# Designing a minibinder for a RelE/ParE family toxin

The target is a type II toxin-antitoxin system RelE/ParE family toxin from Phenylobacterium sp.

Target sequence: MVRSVSRYSEIVILSWGNDDAKAVFEGRSPRAVPTMILKRARRILAQLNAAAVIGDMGSPPGNMLHKLKGTNTWAVRVNEQHRVTLQWTDEGPEEVRLGDYH

Starting binder: MDEEFLEFIERQLAEFYKQYMELFRALERGLLSFDDFFEFDDAYYDVKDAAFDYVEEGTEETRRAVLEAMEEARRVYEKWIAKARKAAQ

Modelled complex:
Amino acid sequence: MVRSVSRYSEIVILSWGNDDAKAVFEGRSPRAVPTMILKRARRILAQLNAAAVIGDMGSPPGNMLHKLKGTNTWAVRVNEQHRVTLQWTDEGPEEVRLGDYH
Amino acid sequence: MDEEFLEFIERQLAEFYKQYMELFRALERGLLSFDDFFEFDDAYYDVKDAAFDYVEEGTEETRRAVLEAMEEARRVYEKWIAKARKAAQ
Repeated sequence: MVRSVSRYSEIVILSWGNDDAKAVFEGRSPRAVPTMILKRARRILAQLNAAAVIGDMGSPPGNMLHKLKGTNTWAVRVNEQHRVTLQWTDEGPEEVRLGDYH
Repeated sequence: MDEEFLEFIERQLAEFYKQYMELFRALERGLLSFDDFFEFDDAYYDVKDAAFDYVEEGTEETRRAVLEAMEEARRVYEKWIAKARKAAQ
């Protein structure tokens, strides 16, 4: 078996909240995303694409998964300034965004 | 499939998880920066990904990739645990 891909992982993320998240997931290097976070951001997005339940993103705890108060939005920390955010729905993660939050 | 190597991988992953939690607790105590910890987090997941690839393919290439990822994870752990221990003194 060739390790070509977990194409099944790409099916789970249902929609993108910004172009940067989609670009990084697809292996591109958008100008607005610092090169030093690309590997970790892509790994987080791949983990999200493979997640069966939102709790999968919180084990082990280093992603610092948390729910934004009063919303269905969850955040995973990429570094000190960057986060991946998403809305977790019964069908999977939607509105997935990668952004600078300070 | 090399059962001895698979058992080695299992033991090493258990050790890396202990190291992961040790560094995470150091981060919680303020002894490491987020970037310090995330370097190890990346290296830890690189070991898990390489191990998964070996289980799927079982080639000499994937075996070597596991060993290389483990060496990098050990190097990163030693760097940051040394910083954390010094900061705790």

All structures and binding effects here come from computation, not measurement.

## Helix 2 and the target's arginines

Step 1. Does D49E, in the binder's helix 2, compromise binding?

Prediction: No, binding is about the same. Asp49 forms a salt bridge with target Arg43, whereas the longer Glu49 finds no steady partner. That bridge seems dispensable, at least while the side chain stays acidic. The starting design remains the incumbent, the best so far, on which the next step builds.

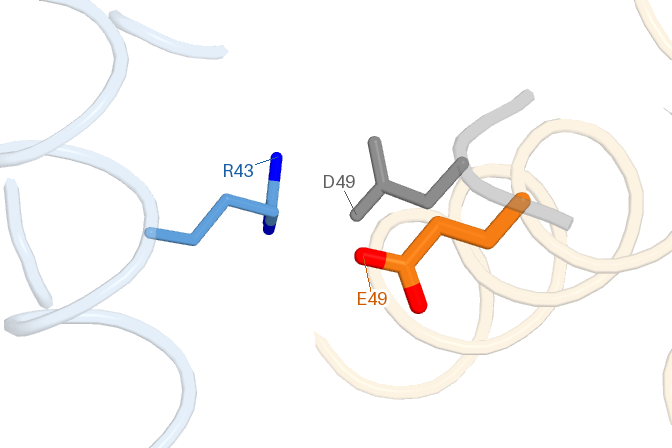
D49E beside target Arg43, with the old side chain gray, the new one orange and target residues blue. The close-ups each come from a single predicted structure, whose polar contacts are dashed; the description keeps to bonds found in a majority of the models.

Step 2. Does a variant with D42N and Y45M, both in helix 2, lose or gain affinity?

Prediction: It gains affinity. Asp42 only grazes target Arg40 and Arg43, while neutral Asn42 settles against Arg40. Tyr45 lies against target Arg43, Gln47 and Pro60, and the slimmer Met45 keeps only Arg43. Binder Phe38 also loses contact with target Val78. These contacts do not clearly explain the gain, and this step cannot credit either substitution alone. Both enter the incumbent.

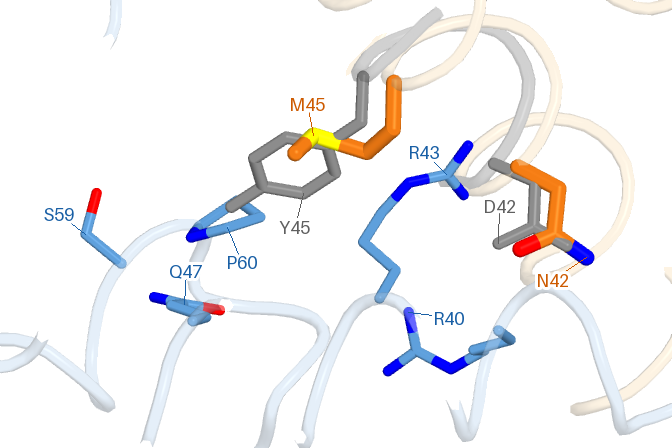
Y45M and D42N with target Arg40, Arg43, Gln47, Ser59 and Pro60.

Step 3. How does predicted affinity change with F34D, in helix 2?

Prediction: It rises. Phe34 rests on target Met64, Arg77 and Glu80. Asp34 instead forms a salt bridge with Arg77, touches target Asn79 and Glu80, and hydrogen-bonds to the Glu80 backbone. A carboxylate probably suits this polar patch better than an aromatic ring. Elsewhere, binder Phe24 picks up target Met64, binder Asp35 no longer sits near the like charge of Glu80, and binder Phe38 leaves Arg77. F34D is kept.

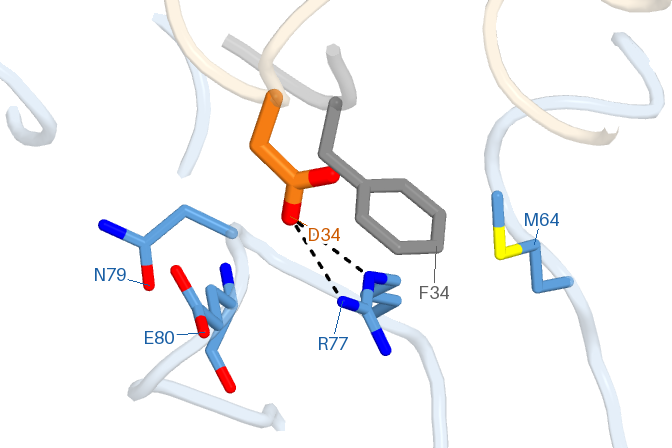
F34D with target Met64, Arg77, Asn79 and Glu80.

Step 4. Does M45L strengthen or weaken the complex?

Prediction: It weakens it greatly. In the incumbent, Met45 now reaches both target Arg43 and Pro60, but Leu45 reaches only Arg43. Both side chains are hydrophobic, so shape is the likely issue: branched leucine may not fit where flexible methionine does. Met45 stays.

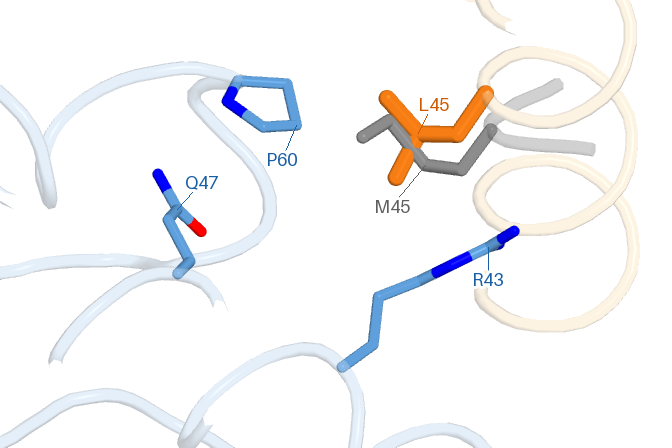
M45L with target Arg43, Gln47 and Pro60.

## The flanks of the interface

Step 5. What happens to binding with F52Y, farther along helix 2?

Prediction: It is roughly unchanged. Phe52 leans on target Arg3 and Ser4, while Tyr52 holds no steady contact. Binder Asp35 meanwhile comes against target Met36. The ring's contact near the target's N-terminus appears to matter little, and the incumbent stands.

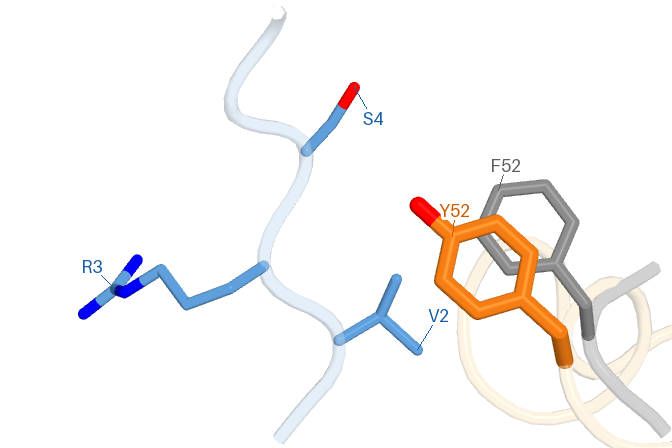
F52Y with target Val2, Arg3 and Ser4.

Step 6. Do L27M in helix 1 and D46Y in helix 2 together compromise binding?

Prediction: Yes, severely, and the variant cannot be placed confidently on the target. In the incumbent, Leu27 only brushes target Met64, whereas Asp46 forms salt bridges with target Lys39 and Arg43. Replacing that charge with a bulky ring is a plausible cause, but the substitutions are not tested separately. Neither is kept.

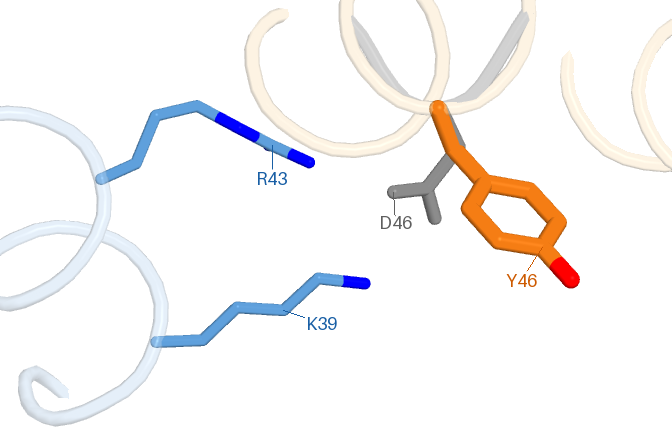
D46Y laid onto the earlier design's pose, with target Lys39 and Arg43.

## Helix 2 along target Arg40 and Arg43

Step 7. Does the F38Y variant lose or gain affinity relative to the incumbent?

Prediction: It gains affinity. Phe38 sits against target Arg40, Gly62 and Asn79. Tyr38 preserves those contacts, adds target Val78 and hydrogen-bonds to the Gly62 backbone. The added hydroxyl probably supplies a polar anchor without sacrificing the ring's fit. F38Y joins the incumbent.

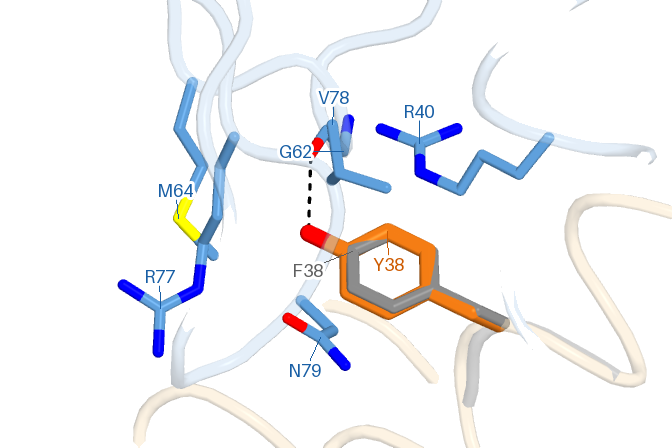
F38Y with target Arg40, Gly62, Met64, Arg77, Val78 and Asn79.

Step 8. What change in predicted affinity follows from D49L?

Prediction: It falls. The salt bridge from Asp49 to target Arg43 disappears, and Leu49 makes no lasting contact. Glutamate loses the same bridge without penalty in step 1, so the cost may come from removing negative charge near a basic surface, or from exposing a greasy side chain. Asp49 stays.

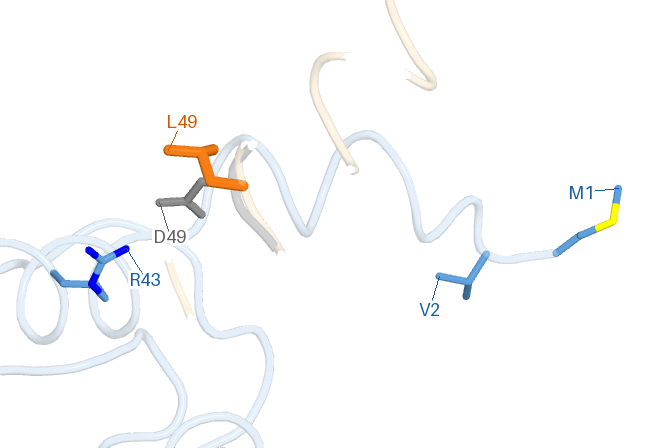
D49L with target Met1, Val2 and Arg43.

## Helix 1 and the target's Pro60 to Met64 segment

Step 9. Does Y20V, in helix 1, strengthen or weaken the complex?

Prediction: It weakens it sharply, leaving no reliable bound arrangement. Tyr20 lies on target Pro60 and Pro61 and hydrogen-bonds to the backbone of target Gly62. Valine lacks the hydroxyl and is probably too short to cover the prolines. The incumbent is unchanged.

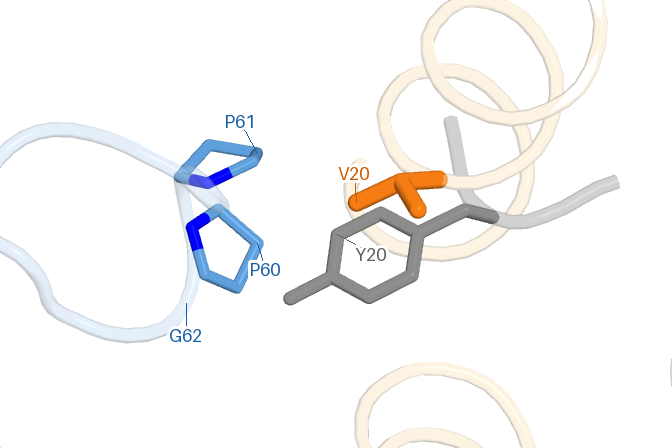
Y20V with target Pro60, Pro61 and Gly62.

Step 10. What happens to binding with Y20L?

Prediction: It gets much weaker, again without a trustworthy model of the complex. Leucine reaches farther than valine, but hydrophobic bulk apparently cannot replace tyrosine's ring on the target prolines and its bond to Gly62. The substitution is dropped.

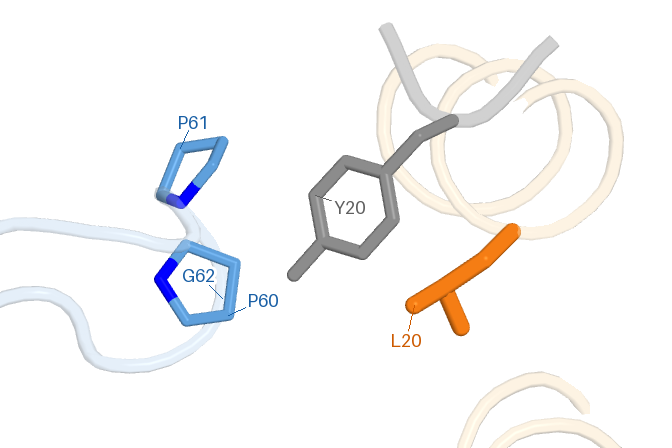
Y20L with target Pro60, Pro61 and Gly62.

Step 11. Does Y20F compromise binding?

Prediction: Yes, heavily, and the binder's placement is uncertain here too. Phenylalanine retains the ring and lacks only the hydroxyl. This suggests that the hydrogen bond to target Gly62, which valine and leucine also cannot make, is central to Tyr20's role. Tyr20 stays.

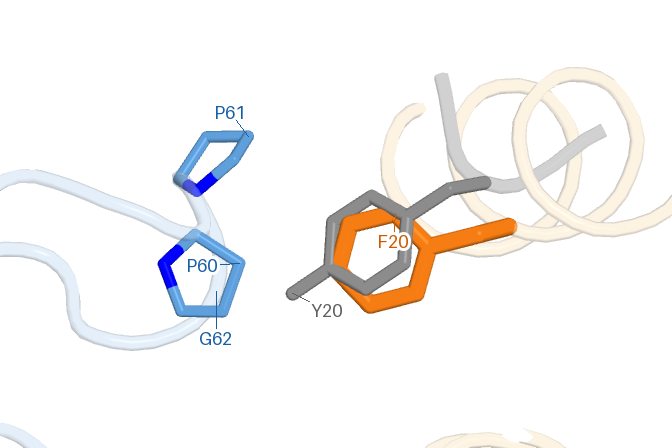
Y20F with target Pro60, Pro61 and Gly62.

Step 12. With F24L in helix 1 and D35L in helix 2, is affinity lost or gained?

Prediction: The variant loses affinity. Phe24 spans target Pro61, Gly62 and Met64, while Leu24 holds only Pro61. Binder position 35 merely skims target Met36 with either side chain. Binder Tyr20 gains packing against Gly62, but binder Met21 loses Pro61 and binder Tyr38 loses target Asn79. Reduced coverage at position 24 may be responsible, though D35L could contribute. Neither is carried forward.

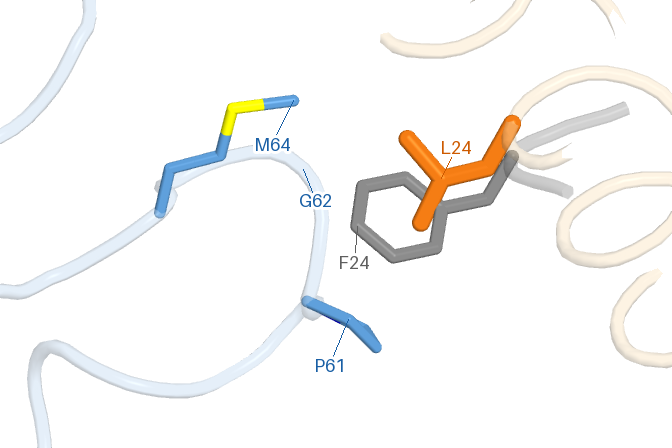
F24L with target Pro61, Gly62 and Met64.

## Helix 2 facing target Arg43, Pro60 and Gly62

Step 13. How does predicted affinity respond to D49I?

Prediction: It falls steeply. Ile49 scarcely reaches target Arg43, where Asp49 makes a salt bridge. As with leucine, the charge is gone. Isoleucine also branches close to the backbone, which suits helices less well and may account for the larger loss. The incumbent keeps Asp49.

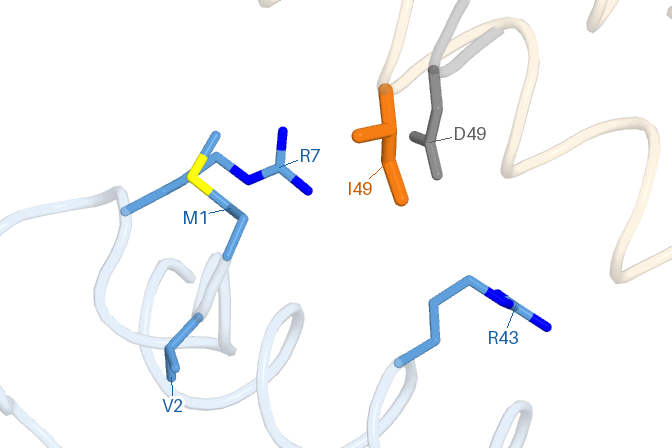
D49I with target Met1, Val2, Arg7 and Arg43.

Step 14. Is the complex stronger or weaker with F37L?

Prediction: It is far weaker, and no dependable binding mode emerges. Phe37 rests on target Gly62. Glycine has no side chain, so a broad, flat ring can approach its backbone closely, a fit that leucine probably cannot reproduce. Phe37 stays.

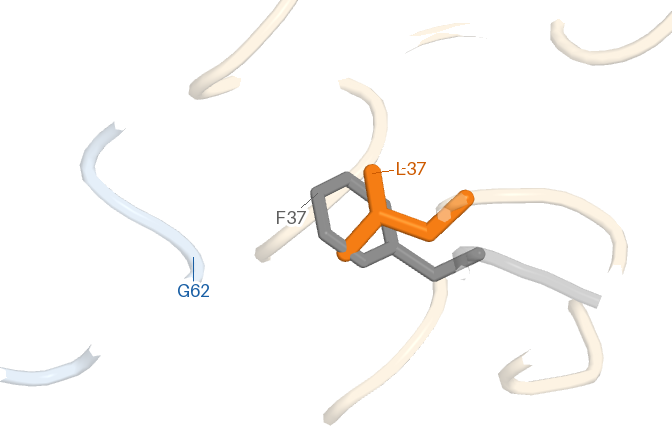
F37L with target Gly62.

Step 15. What happens to binding if M45Y restores the starting residue?

Prediction: It gets much weaker. Tyr45 touches target Arg43 and Pro60, just as Met45 does, but neighboring contacts shift. Binder Asp41 gains a salt bridge to Arg43, binder Asp49 loses its own, and binder Tyr38 no longer packs against target Gly62. The bulky ring may disturb the surrounding fit. This isolated reversal supports a role for Met45 in the gain at step 2, although the background now differs. Met45 is retained.

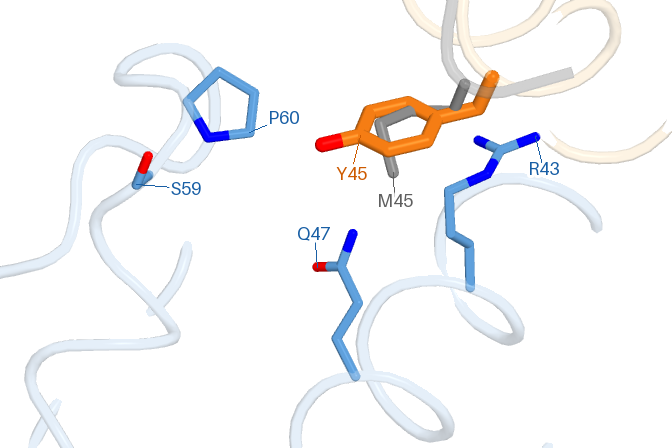
M45Y with target Arg43, Gln47, Ser59 and Pro60.

Step 16. Does M45D compromise binding?

Prediction: Yes, by a wide margin. Asp45 stays against target Arg43 and adds a salt bridge to it, but gives up Met45's contact with target Pro60. Binder Tyr38 again loses its packing against target Gly62. Together with leucine and tyrosine, this suggests that the position needs a long, slender, nonpolar side chain more than another charge pair. The incumbent stands.

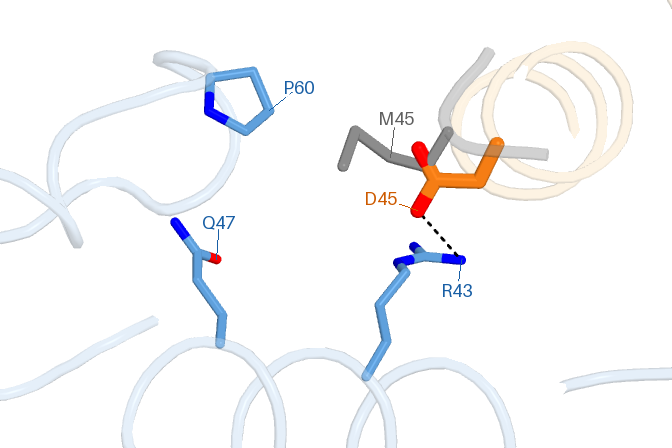
M45D with target Arg43, Gln47 and Pro60.

## The whole interface

The best design carries F34D, F38Y, D42N and Y45M. It is predicted to bind far better than the starting design, with a confidently modelled interface.

Final binder: MDEEFLEFIERQLAEFYKQYMELFRALERGLLSDDDFYEFDNAYMDVKDAAFDYVEEGTEETRRAVLEAMEEARRVYEKWIAKARKAAQ

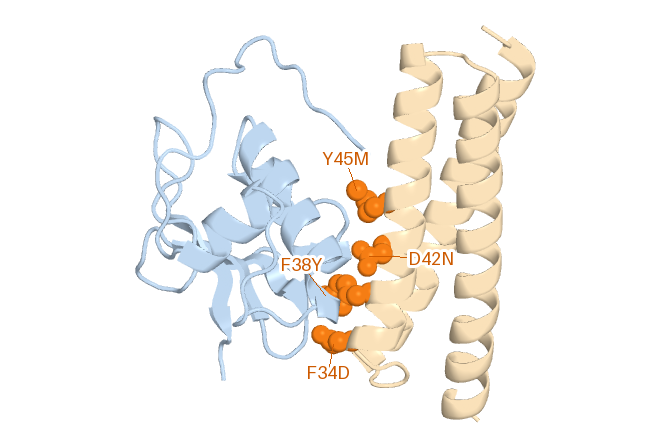
The final complex, with the target pale blue, the binder pale orange and side chains that differ from the start as orange spheres.

The predictions favor a cluster of aromatic side chains around the target's Pro60 to Met64 segment. Binder Tyr20 and Tyr38 both hydrogen-bond to the target's Gly62 backbone, while binder Phe24 and Phe37 cover that glycine and binder Met21 touches target Pro61. At binder position 45, they favor flexible methionine lying against target Arg43 and Pro60.

Around this core, they favor acidic and polar groups facing the target's basic residues. Binder Asp34 pairs with target Arg77 and is preferred to phenylalanine, and binder position 49 does best with an acid. In the final model, binder Asp41 pairs with target Arg40, binder Asn42 and Asp46 engage target Lys39 and Arg43, and binder Glu57 pairs with target Arg3, though no step isolates their contributions.

The predictions argue against removing the hydroxyl of binder Tyr20, shrinking Phe37 or probably Phe24, making position 49 hydrophobic, or replacing Met45 with a branched, aromatic or short acidic side chain.